# Fitting an antibody Fv to the Chitinophaga YjbR protein

This site on the YjbR protein from Chitinophaga posed a mixed chemical problem. Charged side chains lay among prolines, histidines and tyrosines, so a binder had to cover nonpolar surface without stranding polar groups. All structures and binding outcomes described here were computed rather than measured.

Target sequence: MNLDAYTYLQQVRAIALALPGVTEAPCHGTPGFWVHKKLLGRIKEDGETLAIRTQEREKWMEAAPDIFFITDHYQNYPMMLIHLAKVDQKDLAGLFLAAWKERAPKKLQQAYEEPAKKQKKS

Starting Fv: VH: DVQLVESGGGLVQPGGSRKLSCSASGFTIRNSLLHWVRQAPEKGLEWVAYIVLGSSYIYYADTVKGRFTISRDDPKNTLFLQMTSLRSEDTAMYYCVRVHVSSSDEVEIFWGQGTTLTVSS VL: DIVMTQATSSVPVTPGESVSISCRSSKSLLDFEGDNFLYWFLQRPGQSPQLLIYRASNRASGVPDRFSGSGSGTAFTLTISRLEAEDVGVYYCMQDYDAQWTFGAGTKLELK

Binder residues carry H: for the heavy chain or L: for the light chain, and unprefixed residues belong to the target. Numbering is sequential along each chain. Each trial was compared with the working design, the best up to that point.

## 1. H:S56T

In CDR-H2, H:S56 only grazed the helical residues Y6, L9 and R13. Introduced into the starting design, H:S56T produced no net change in predicted binding and was not kept. Threonine rested against L9, but salt bridges from H:R30 to D4 and L:R55 to E45 disappeared, perhaps offsetting that gain.

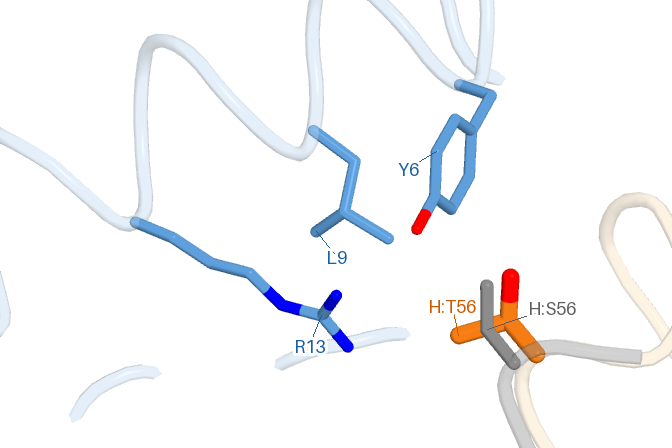
H:S56T beside Y6, L9 and R13, with the old side chain gray, the new one orange and target residues blue. Here and below, any dashes link polar atoms that lie close in one sampled model; a bond that most other predictions lack is treated as absent in the text.

## 2. H:Y50W

H:Y50, in CDR-H2, lay against G29 and hydrogen-bonded to its backbone. The H:Y50W variant was predicted to bind less favorably than the working design and was dropped. No reliable pose emerged. Tryptophan is bulkier and lacks the hydroxyl, so it probably suited this close approach to a glycine poorly.

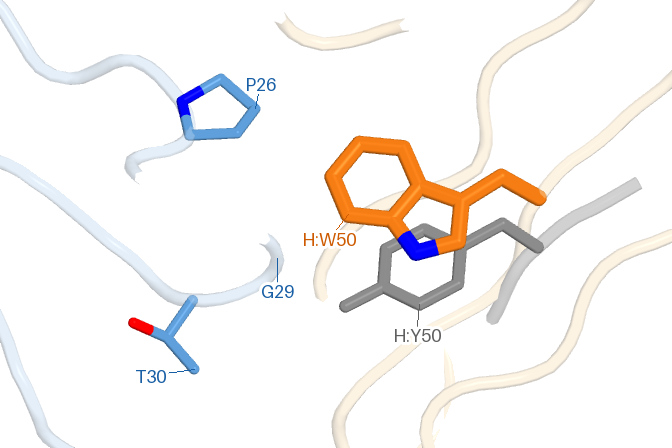
H:Y50W near P26, G29 and T30.

## 3. H:Y57D

H:Y57, also in CDR-H2, hydrogen-bonded to E24 and covered E24, P26, T30 and P31. H:Y57D was predicted to be detrimental to binding and was rejected. The complex could not be modelled with confidence. Aspartate would remove the broad ring and bring negative charge toward E24, either of which could explain the loss.

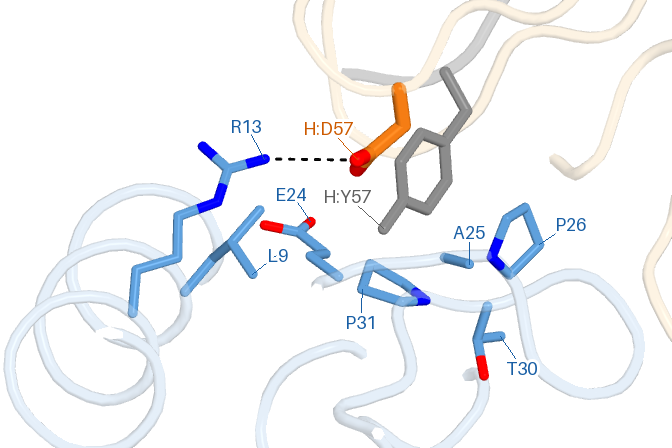
H:Y57D near E24, P26, T30 and P31.

## 4. H:S103L

In CDR-H3, H:S103 made only marginal contact with T71. Predicted affinity rose with H:S103L, which entered the working design. Leucine reached the strand residue T49, plausibly burying surface that serine was too small to cover. Elsewhere, L:E33 gained a hydrogen bond and packing with H73, while L:R55 lost both its salt bridge to E45 and a potentially repulsive approach to R42. The benefit may therefore have been partly indirect.

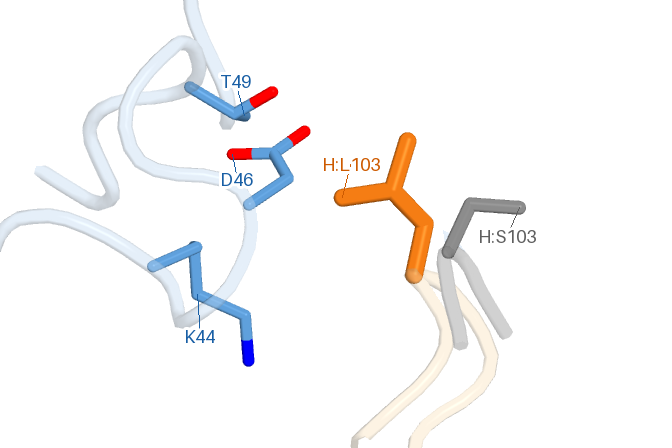
H:S103L near K44, D46 and T49.

## 5. L:D35E

L:D35, in CDR-L1, hydrogen-bonded to H73. The computed effect of L:D35E on binding was neutral, so aspartate stayed. Glutamate preserved the bond and leaned against H73, while L:E33 lost packing with that histidine and L:Y97 with H28. Either acid length apparently served.

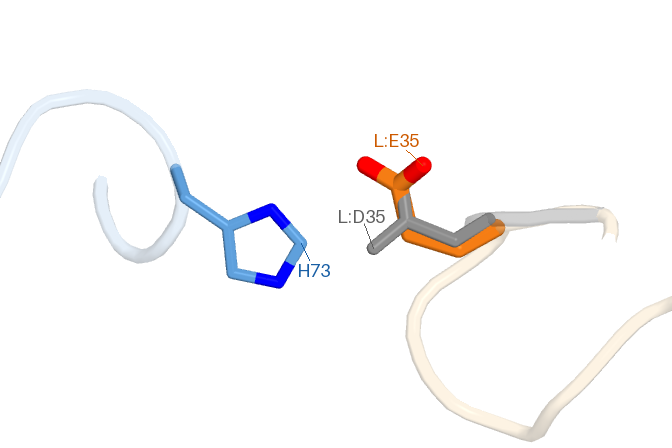
L:D35E beside H73.

## 6. H:L33I

H:L33, in CDR-H1, rested against E45. Placed in the working design, H:L33I left predicted binding about the same and was not adopted. Isoleucine maintained the contact, although L:E33 lost its packing with H73. This position seemed to tolerate a change in branching at constant size.

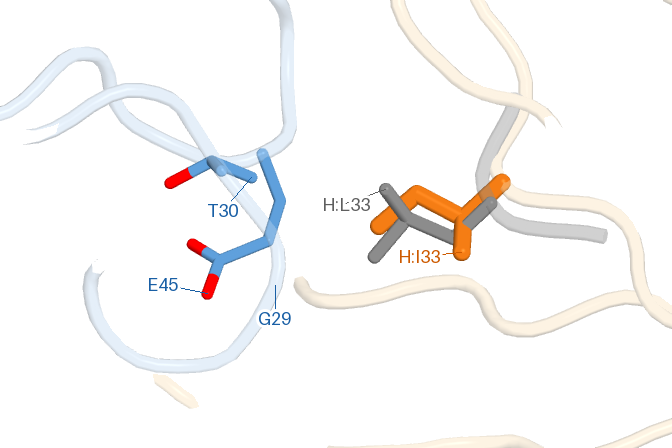
H:L33I near G29, T30 and E45.

## 7. H:V101L

H:V101, in CDR-H3, also lay against E45. The H:V101L variant was predicted to bind far less favorably than the working design and was discarded. Leucine still touched E45, while H:N31 lost contact with A5 and H:D105 moved away from the like-charged E45. These changes did not explain so large a loss. The longer side chain, or the loss of valine's β-branching, may have disturbed the CDR-H3 loop.

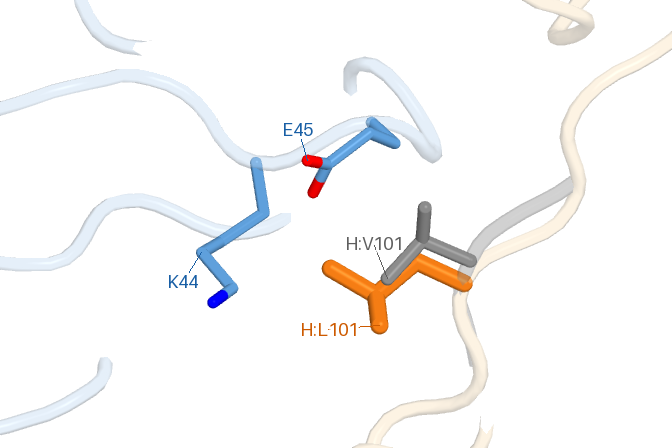
H:V101L beside K44 and E45.

## 8. L:Y97F

L:Y97, in CDR-L3, met H28 through both packing and a backbone hydrogen bond. L:Y97F was neutral for predicted binding, and tyrosine was retained. Phenylalanine kept the backbone bond but lost the packing, and L:E33 lost its packing with H73. The hydroxyl appeared dispensable.

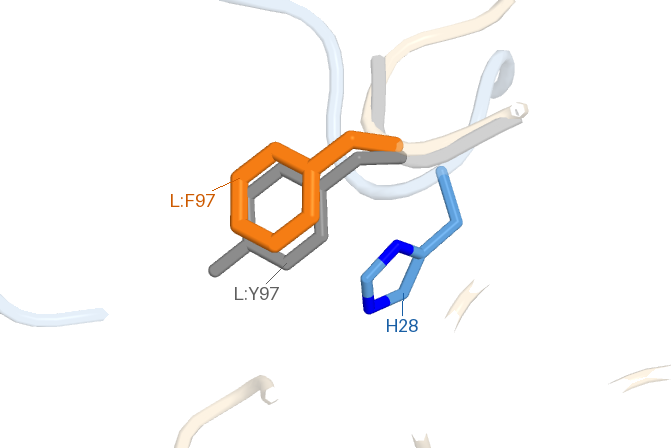
L:Y97F beside H28.

## 9. H:V52F

In CDR-H2, H:V52 just brushed G29. Predicted affinity went up with H:V52F, and the substitution was carried forward. The ring settled against T30 and P31, and neighboring H:L53 gained contact with A5, though L:E33 lost packing with H73. Aromatic rings pair well with proline, so the added contact was one plausible contributor, alongside a shift in the loop's seating.

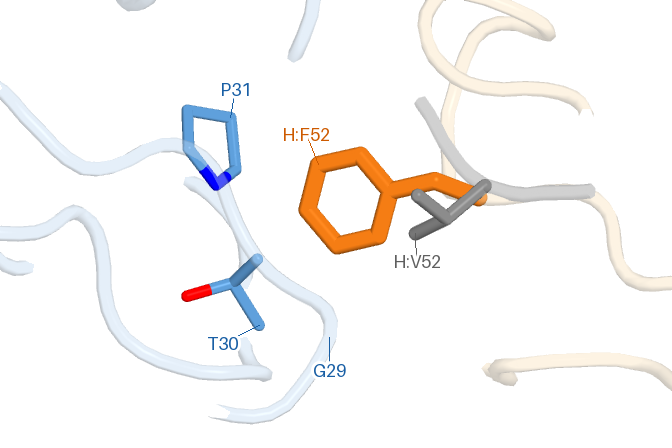
H:V52F near G29, T30 and P31.

## 10. L:Y97Q

In the updated working design, L:Y97 still lay against H28. L:Y97Q had a neutral computed effect on binding and was set aside. Glutamine made no persistent target contact. Together with the phenylalanine result, this suggested that the side chain here contributed little.

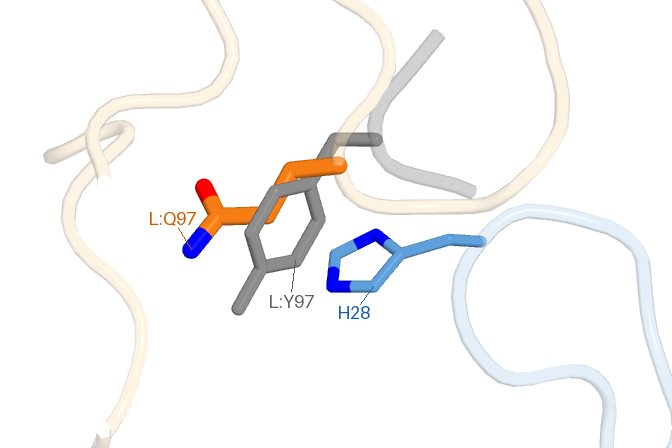
L:Y97Q near H28.

## 11. H:Y59K

H:Y59, in CDR-H2, rested on P26. Introducing H:Y59K produced no net change in predicted binding, so tyrosine remained. Lysine found no stable partner on the target, while H:S56 gained a hydrogen bond to R13. Either the contact with P26 was minor or the new bond compensated for it.

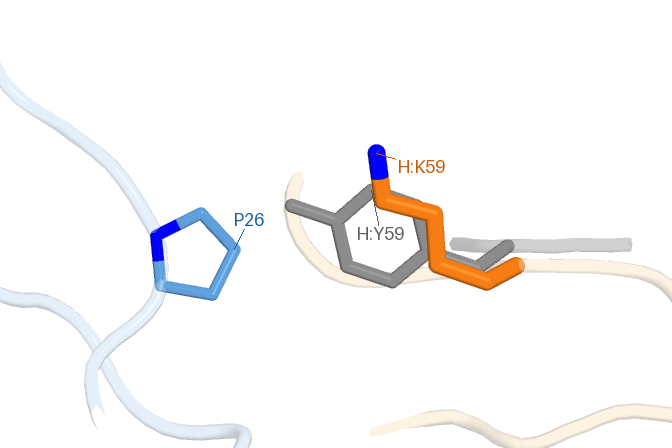
H:Y59K near P26.

## 12. H:F52D

H:F52 covered T30 and P31. In simulations, the H:F52D variant was predicted to bind about as favorably as the working design, which kept phenylalanine. Aspartate only skimmed G29 and P31, and H:Y59 lost P26. However, H:L33 reached T30, and both H:D74 and the backbone of H:L53 hydrogen-bonded to the backbone of N2. A ring was thus not essential at H:52, probably because the interface could rearrange and recover contacts elsewhere.

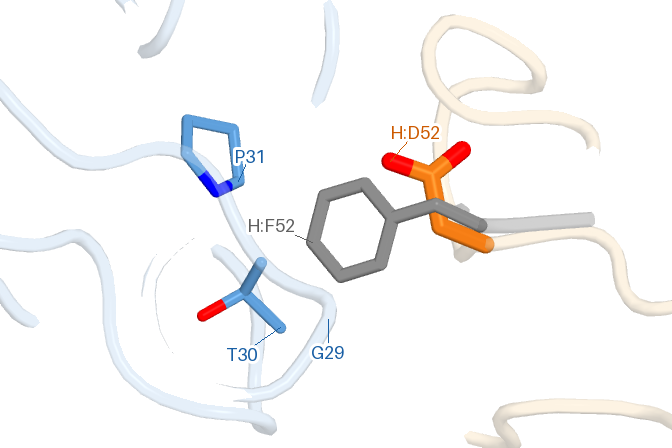
H:F52D near G29, T30 and P31.

## 13. L:E33M

In CDR-L1, L:E33 hydrogen-bonded to H73, lay against Y74 and Y77, and made a backbone hydrogen bond to Y77. L:E33M was predicted to benefit binding and joined the working design. Methionine gave up the bond to H73, kept the backbone bond and nestled against all three aromatic residues. Its flexible thioether probably suited these rings better than a carboxylate, which is costly to strip of water.

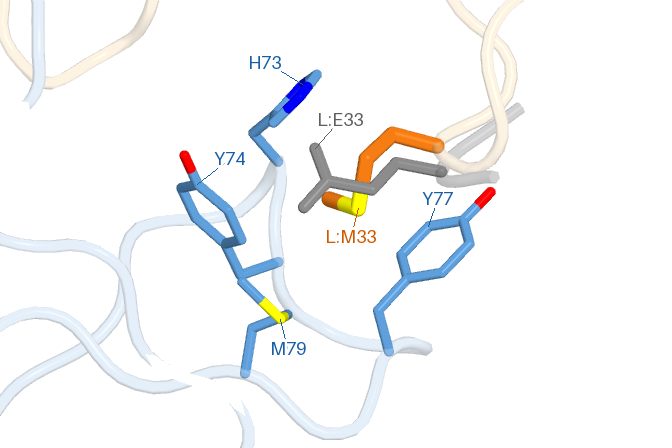
L:E33M among H73, Y74, Y77 and M79.

## 14. H:V99K

H:V99, in CDR-H3, had no lasting contact with the target. Predicted affinity stayed level with H:V99K, which was not taken forward. Lysine likewise engaged nothing, and H:Y50 lost its packing with G29. The added charge apparently sat too far from the target to help.

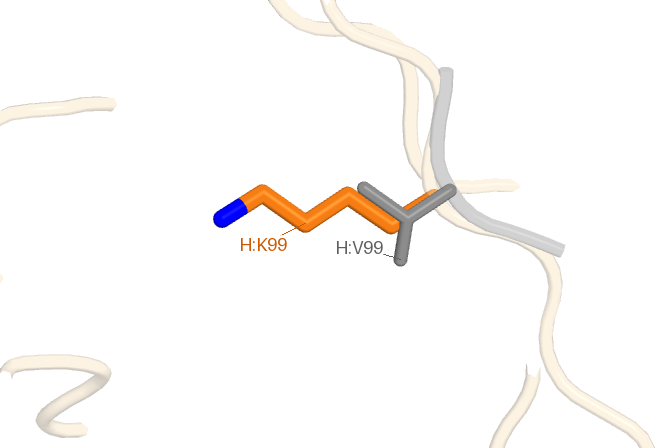
H:V99K, with no target residue close enough to be drawn.

## The final design and what the target wants

The best design combined H:S103L, H:V52F and L:E33M. It was predicted to bind far better than the start, with a confidently modelled interface.

Final Fv: VH: DVQLVESGGGLVQPGGSRKLSCSASGFTIRNSLLHWVRQAPEKGLEWVAYIFLGSSYIYYADTVKGRFTISRDDPKNTLFLQMTSLRSEDTAMYYCVRVHVSLSDEVEIFWGQGTTLTVSS VL: DIVMTQATSSVPVTPGESVSISCRSSKSLLDFMGDNFLYWFLQRPGQSPQLLIYRASNRASGVPDRFSGSGSGTAFTLTISRLEAEDVGVYYCMQDYDAQWTFGAGTKLELK

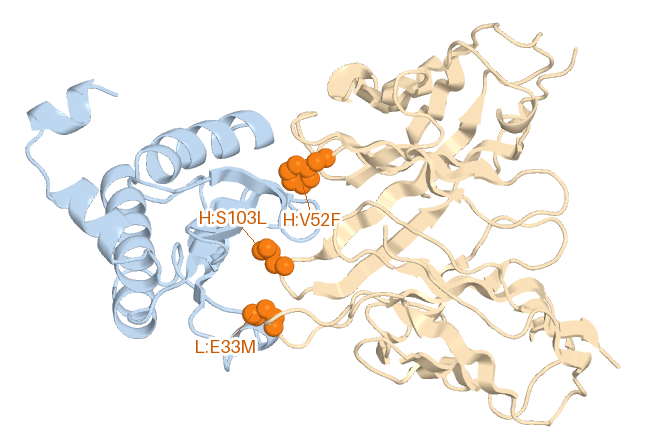
The final complex, with the target pale blue, the binder pale orange and side chains that differ from the start shown as orange spheres.

The predictions favored tyrosines at H:50 and H:57, where each combined packing with a hydrogen bond along the stretch from E24 to P31. They also favored leucine at H:103, which finally contacted T49 and F69, and methionine at L:33, against H73, Y74 and Y77. At H:52, phenylalanine over T30 and P31 improved on valine, although aspartate did about as well through different contacts.

Several polar contacts were present from start to finish: H:D105 with K44, L:D31 with H28 and L:D35 with H73. Only the last was varied, and it accepted either acid. H:33, H:56, H:59, H:99 and L:97 tolerated the substitutions tried without predicted gain.

The predictions argued against tryptophan at H:50, aspartate at H:57 and, most strongly, leucine at H:101. Overall, they favored keeping the two hydrogen-bonding tyrosines and a compact valine beside E45, while adding nonpolar contact at T49 and the aromatic cluster around Y74.